Nanobody design against a DUF2147 domain-containing protein

The target was a DUF2147 domain-containing protein from Paracoccaceae.

Target sequence: MVFRPYLFAAVLISASVAALSAQADPIQGTWQVEPDHKGQVGQVVIRRCGESFCGRVVKVHDSTGKSVVTRSMGRDLFWGLKAKGNGRYEGGRVWVPLYDREYDAKAQLRGDRLRVLGCIGPLCDGQTWFRSR

Starting nanobody, numbered sequentially along the chain: QVQLVESGGGLVQAGGSLRLSCAASGITIGRYNTGWYRQAPGKERELVAGIRRLDGKIYYADSVKGRFTISRDNAKNTVYLQMNSLKPEDTAVYYCAAMRFGRNFYAYWGQGTQVTVSS

In silico complex, binder last:
């Protein structure tokens, strides 16, 4: 049986986080995750965690726009991403709730688009997230 | 229901060859990143060879480059690993995997097939 990943869920962090995001690193902020197979859309807040970056699910809405609670809510989906220049972030881990397993993580930032990758060794695949207003 | 079933493992003398097969059901294997991973006792599982879904680019671990060949037959929904010039260091359980991050993350593994290379 294949469980679908829970890459979508939500909680807001205070206004002071937005100011820090603008000054520190462009990956920081709130990102909208691609809709899943049920049309659920998540928001992930990326923040600095020590010398790296983490992403936490803060909000999930269903296809009608109603908030839903998922098992990933309030938990970091990824952590340990370190900036490598030219919009590259590497060295991280991503948690996939469906299998309760971690994989290596990387990300590539271009403007308001963030390609988030999970890897099993050198083989990677991922999603594109969009900056939230 | 998704299944990946490996076959073709066994005992072989150093310098010999084996061909592993991974037959998939419940998915179309060509729509996934696919690969062969191996795990020797006391070691971490490592990617041996892989095919990327989007562009078909092939990866080989340095330790097997030139000796192993990965291929895929989409009509048979099967991925192969041809292993030539086998060494005792290639002894491991070999696993087929299919993975895809799209709208959802999917990662499927076979049960593994033992390869033992005697000196």
């Amino acid at each position: 049986m294949v469980f679908r990943p829970y890459l979508f869920a939500a909680v807001l962090i205070s206004a002071s986080v937005a100011a820090l995001s603008a000054q520190a690193d462009p990956i920081q902020g709130t990102w909208q995750v691609e809709p899943d197979h049920k049309g659920q859309v998540g928001q992930v807040v990326i923040r600095r965690c020590g010398e790296s970056f983490c992403g936490r699910v803060v909000k999930v809405h269903d296809s009608t726009g109603k908030s839903v609670v998922t098992r990933s809510m309030g938990r970091d989906l990824f952590w340990g991403l370190k900036a490598k220049g030219n919009g590259r972030y590497e060295g991280g881990r991503v948690w996939v709730p469906l299998y309760d397993r971690e994989y290596d993580a990387k990300a590539q930032l271009r403007g308001d688009r963030l390609r988030v990758l999970g890897c099993i060794g050198p083989l990677c695949d991922g999603q594109t997230w969009f900056r939230s207003r | 229901q998704v299944q990946l079933v490996e076959s073709g493992g066994g005992l072989v003398q150093a310098g010999g060859s084996l061909r592993l097969s991974c037959a998939a059901s419940g998915i179309t294997i060509g729509r996934y990143n696919t690969g062969w991973y191996r795990q020797a006792p006391g070691k971490e599982r490592e990617l041996v060879a892989g095919i990327r879904r989007l562009d078909g680019k092939i990866y080989y671990a340095d330790s097997v480059k030139g000796r192993f060949t990965i291929s895929r037959d989409n009509a048979k929904n099967t991925v192969y690993l041809q292993m030539n010039s086998l060494k005792p260091e290639d002894t491991a359980v070999y696993y087929c995997a299919a993975m895809r991050f799209g709208r959802n993350f999917y990662a499927y593994w076979g049960q593994g097939t033992q390869v033992t290379v005697s000196s």

Every structure and every effect on binding described here was predicted by computation, and none was measured.

Trial 1. The starting nanobody, as the first reference, received Y59→H in CDR2 and F101→L in CDR3. Y59 had rested on target P122, while F101 lay against target L117, G118, D125 and G126 and made a backbone hydrogen bond to D125. The pair was predicted to be deleterious. The model could not place the variant reliably, perhaps because both smaller side chains covered less of the target.

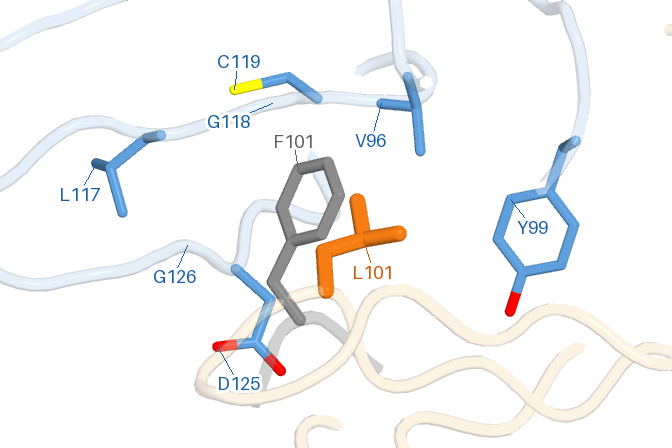
F101→L near target L117, G118, D125 and G126, with the old side chain in gray, the new one in orange and target residues in blue. Throughout, dashed lines are the polar contacts of just the one model drawn; the text counts only contacts that most of the models share.

Trial 2. F105→G and A107→I both fell in CDR3. F105 had packed against target V96 and Y103, and A107 had grazed target Y99 and Y103. This variant came out behind in the prediction, with no dependable binding geometry. Removing an aromatic ring from a hydrophobic patch was a plausible cause, although the isoleucine could also have contributed.

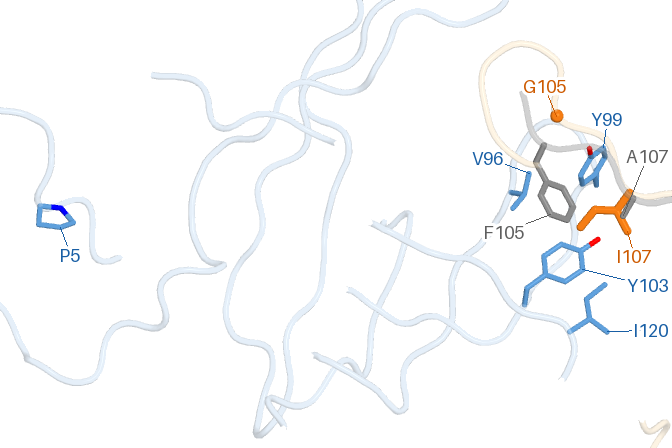
F105→G and A107→I beside target V96, Y99, Y103 and I120.

Trial 3. F101→Y added a hydroxyl to the ring lying on target L117 and G118, and Y108→Q replaced a CDR3 tyrosine that brushed target Y99. By the model, the result was less likely to bind than the reference. No trustworthy complex emerged, so contacts could not show which mutation was responsible.

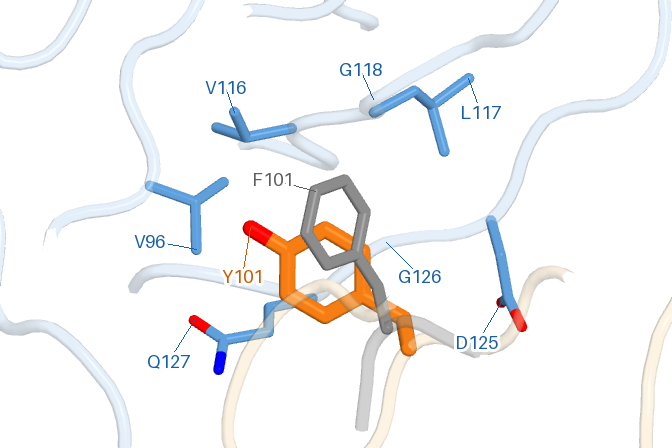
F101→Y among target V116, L117, G118, D125 and G126.

Trial 4. R100→F and Y108→A altered two CDR3 residues that had only glancing contacts, with target D125 and Y99 respectively. The prediction put the variant behind the reference and left its placement uncertain. The cost may have come from losing a positive charge near an aspartate, or a ring that supported the loop.

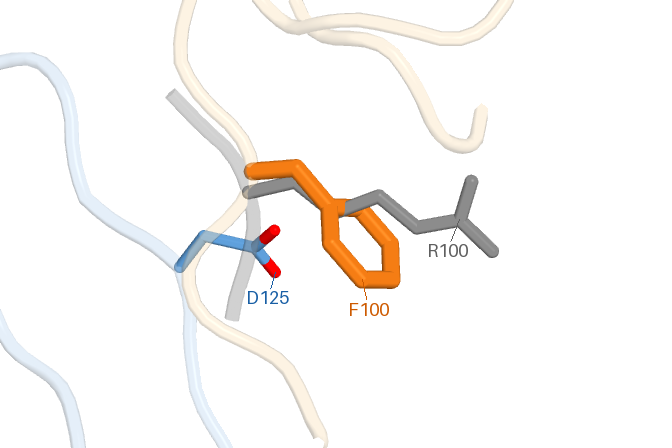
R100→F next to target D125.

Trial 5. R31→S in CDR1 was combined with M99→L in CDR3. R31 had no lasting contact with the target, whereas M99 sat against target I120, L123 and C124. The combination was predicted to be beneficial and became the reference. S31 likewise made no stable contact, and L99 packed on target I120 and L123. Leucine, being less flexible than methionine, may have settled more readily on these aliphatic residues, but its effect could not be separated from that of the serine.

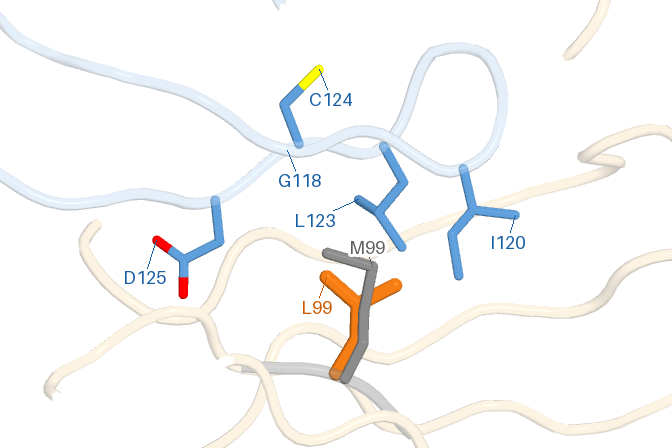
M99→L against target I120, L123 and C124.

Trial 6. The next mutations were L54→G in CDR2 and A107→W in CDR3. L54 had just reached target R115, and A107 lay at the edge of target Y103 and I120. The variant came out far behind in the prediction, and no convincing complex formed. Tryptophan may have been too large for the available space, or glycine may have loosened CDR2.

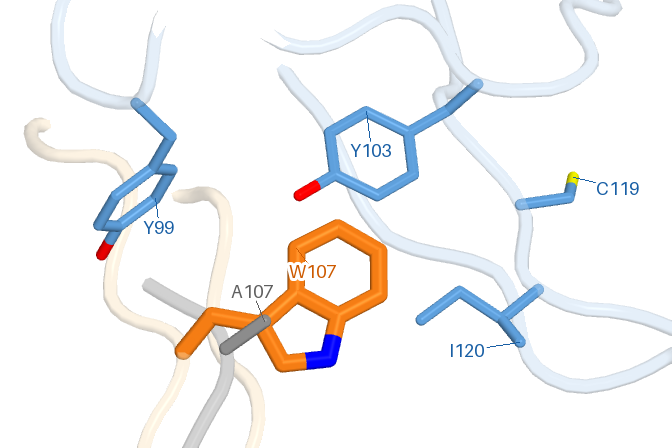
A107→W near target Y99, Y103, C119 and I120.

Trial 7. G35→Y and G102→A gave side chains to two glycines. G35, in CDR1, had skimmed target L123, and the backbone of G102, in CDR3, had hydrogen-bonded to target Q127. Together they were predicted to be strongly deleterious. The binding geometry was unresolved, but a large ring placed so near target L123 could have crowded the interface.

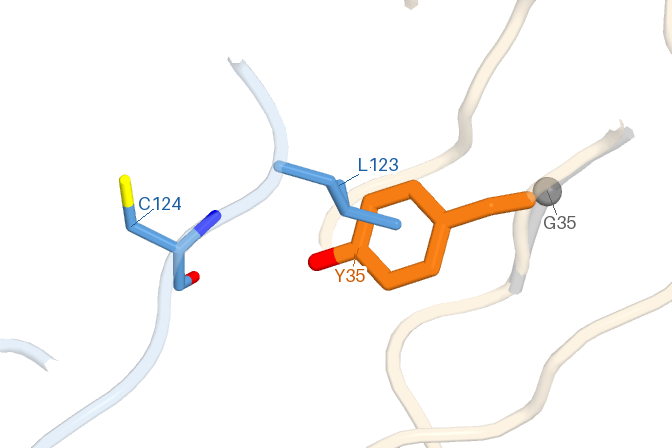
G35→Y by target L123 and C124, with the variant laid onto the reference pose.

Trial 8. Y59→E put an acid in place of the ring resting on target P122, and R103→K changed a CDR3 residue that lay against target D36. The model judged this nanobody much less likely to bind and found no reliable position for it. Lysine preserved the charge, so the likelier problem was a carboxylate facing the nonpolar proline ring, though neither mutation was tested alone.

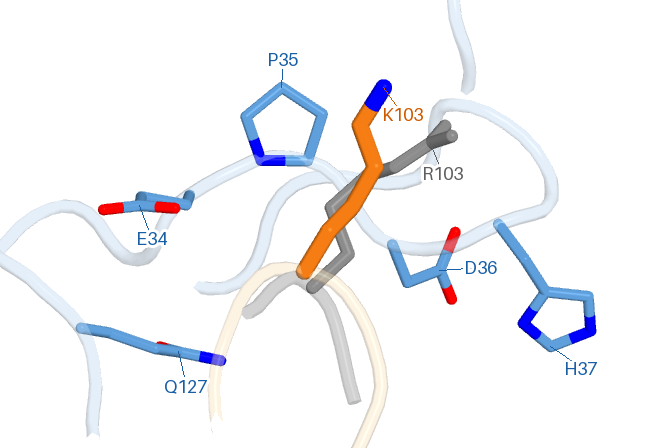
R103→K near target E34, P35, D36 and H37.

Trial 9. L99→I rearranged the side chain packed on target I120 and L123, while Y108→F removed a hydroxyl from a residue with no persistent target contact in the reference. The pair came out behind in the prediction. I99 kept target I120 but lost L123, and framework W109 lost its contact with target I120. Binder F101 exchanged packing on target G126 for a hydrogen bond between their backbones. Branching next to the backbone may have made isoleucine a poorer fit than leucine.

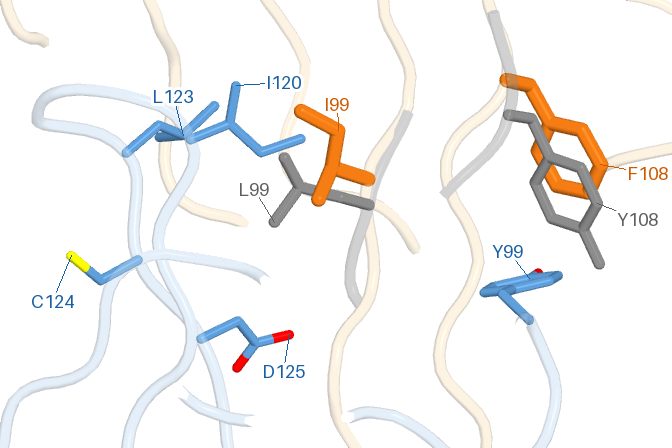
L99→I and Y108→F with target Y99, I120 and L123.

Trial 10. L99→V, made alone, shortened the side chain that met target I120 and L123. It was predicted to be strongly deleterious, and the model no longer settled on a complex. Valine branches as isoleucine does but has one carbon fewer, which suggested that this position needed reach and shape as well as hydrophobicity.

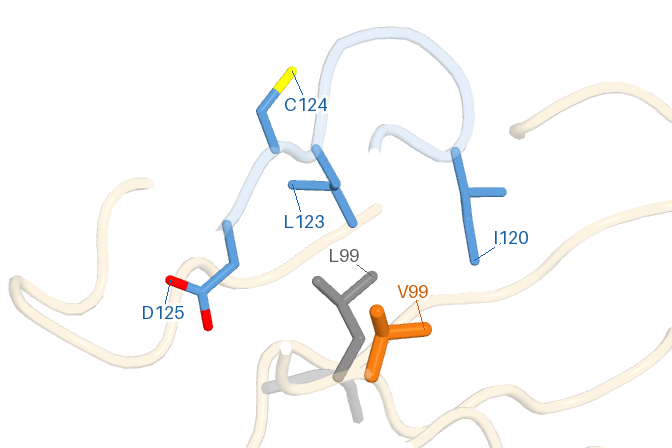
L99→V facing target I120, L123, C124 and D125.

Trial 11. Y59→M replaced the ring on target P122 with a flexible, nonpolar chain. The mutation was predicted to be about neutral, and the reference was retained. M59 touched both P122 and L123 of the target, while framework L47 lost its contact with target L123. A nonpolar surface therefore seemed sufficient here, with or without a ring.

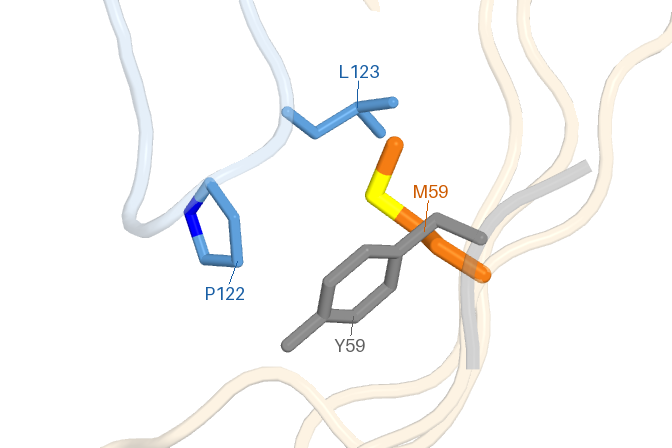
Y59→M beside target P122 and L123.

Trial 12. R53→K in CDR2 accompanied G102→R. R53 had formed a salt bridge with target D125 while lying close to the like charge of target R115, and G102 had bonded through its backbone to target Q127. By the model, the variant was less likely to bind. K53 kept the salt bridge without the close approach to target R115, and R102 kept the backbone bond, so the contacts did not explain the result.

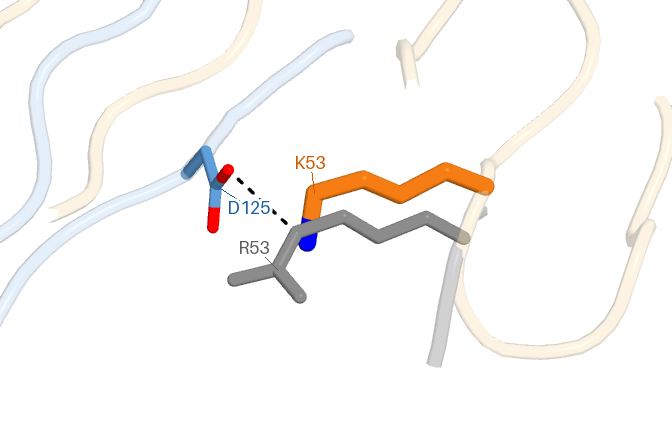
R53→K opposite target D125.

Trial 13. R52→Y changed a CDR2 residue in marginal contact with target L123, and L99→D changed the leucine seated on target I120 and L123. The prediction placed this variant far behind, without a credible docked structure. Burying a charge against two aliphatic side chains would be costly, although the new tyrosine may have shared the blame.

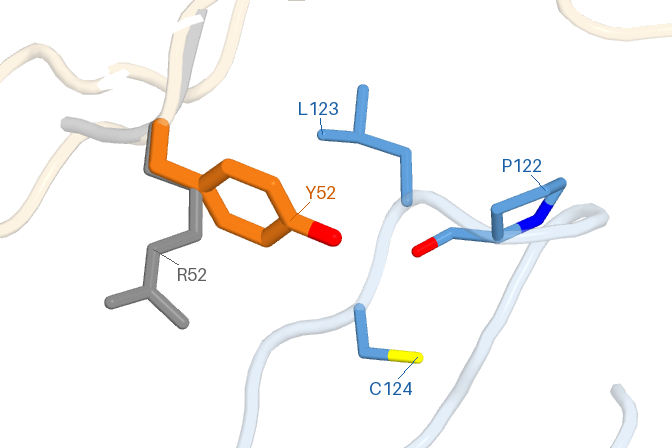
R52→Y near target P122, L123 and C124, with the variant superposed on the reference pose.

Trial 14. F101→Y was now made alone. In the reference, F101 lay along target G118, D125, G126 and Q127, with a backbone hydrogen bond to D125. The variant came out ahead in the prediction and became the reference. Y101 retained all of these except the contact with target G118, and binder F105 gained one with target C119. The more polar ring may have suited this partly polar surface. The result also pointed to Y108→Q as the liability in trial 3, though the background had since changed.

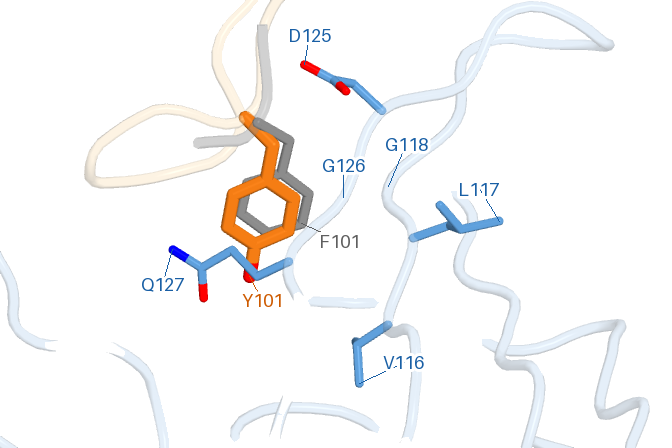
F101→Y alongside target G118, D125, G126 and Q127.

Trial 15. L99→G removed the side chain lying on target I120 and L123. This nanobody was far less likely to bind, by the model, which could not dock it with confidence. Glycine probably left a hydrophobic gap and may also have made the base of CDR3 more mobile.

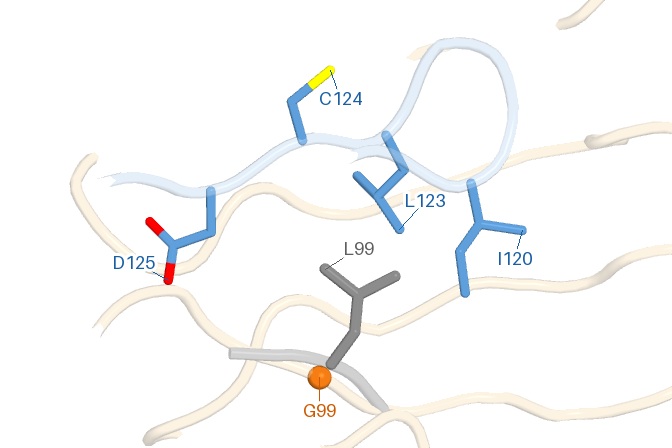
L99→G by target I120, L123 and C124, with the variant laid onto the reference pose.

Trial 16. F105→Y added a hydroxyl to a ring that touched target Y103, G118, C119 and I120. The addition was predicted to be strongly deleterious, and no well-defined complex remained. Unlike position 101, this largely nonpolar site apparently lacked the room or the hydrogen-bond partner that a hydroxyl requires.

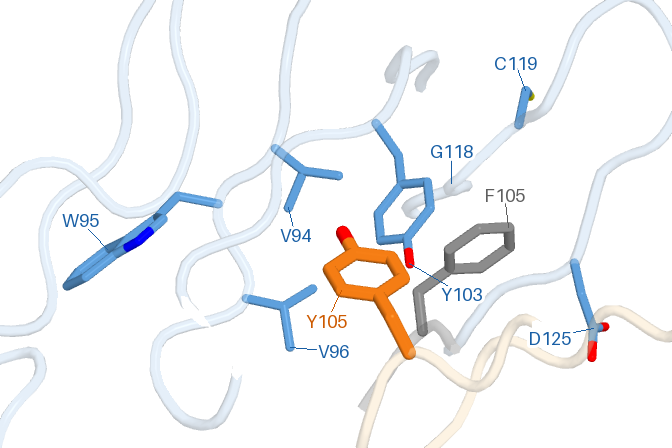
F105→Y among target V94, V96, Y103, G118 and C119, with the variant superposed on the reference pose.

Trial 17. R103→Y and A107→V were made together in CDR3. Binder R103 had leaned on target H37, and A107 had only brushed target Y103 and I120. The variant came out far ahead in the prediction and became the reference. In a shifted pose, binder Y103 packed on target V33, Q40, V57 and V60, and V107 met target V96, Y99, Y103 and I120. Binder Y32 gained packing and a hydrogen bond with target H37, binder N33 moved its hydrogen bond from target D125 to the backbone of C124, and Y101 stopped packing on target D125 and G126. Covering two largely hydrophobic patches probably drove the gain, but neither mutation could be credited alone.

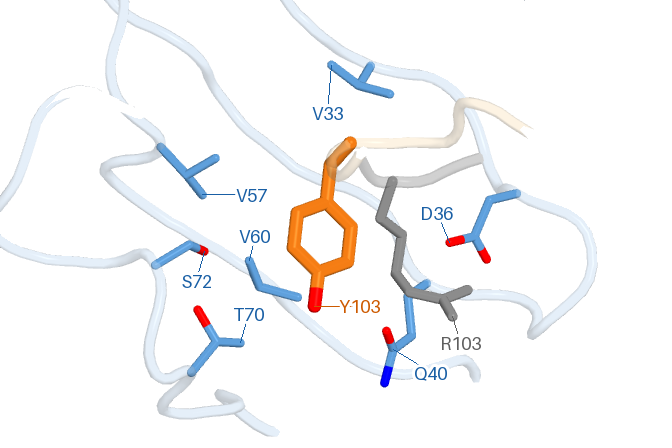
R103→Y near target V33, Q40, V57 and V60, with the previous binder laid onto the new pose.

The design from trial 17 was the best overall. It carried R31→S, M99→L, F101→Y, R103→Y and A107→V, had a confidently modelled interface, and was predicted to be far more likely to bind than the starting nanobody.

Final sequence: QVQLVESGGGLVQAGGSLRLSCAASGITIGSYNTGWYRQAPGKERELVAGIRRLDGKIYYADSVKGRFTISRDNAKNTVYLQMNSLKPEDTAVYYCAALRYGYNFYVYWGQGTQVTVSS

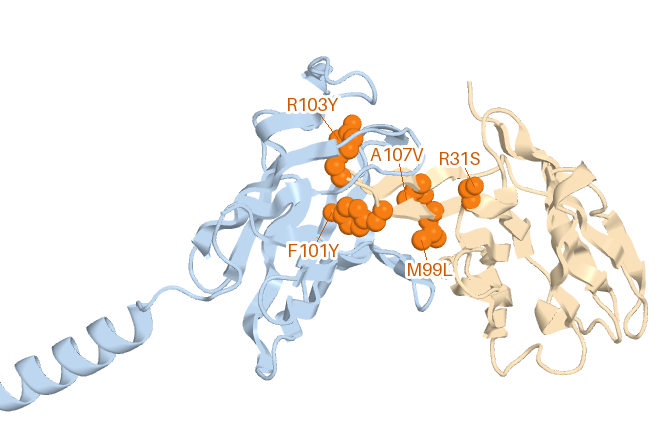
The whole final complex, with the target in pale blue, the binder in pale orange and the side chains that differ from the start as orange spheres.

Taken together, the predictions favored a binder that covered target I120, P122 and L123 and the neighboring V96, Y99 and Y103 with closely fitting nonpolar side chains. On the binder, this meant leucine at 99, phenylalanine at 105 and a modest aliphatic residue such as valine at 107, supported by framework Y37, L47 and W109. Position 59 accepted tyrosine or methionine. Tyrosine was favored at 101 and, together with V107, at 103, where it reached a cluster of target valines. Polar contacts surrounded this core: binder R53 and the backbone of Y101 engaged target D125, while binder Y32, N104 and Y106 hydrogen-bonded to target H37, S72 and D36 respectively.

The predictions most clearly disfavored shortening binder position 99 to valine or glycine and adding a hydroxyl at 105. Paired mutations gave less certain warnings against acids at 59 or 99, isoleucine at 99, large aromatic rings at 35 or 107, and loss of the ring at 105 or 108.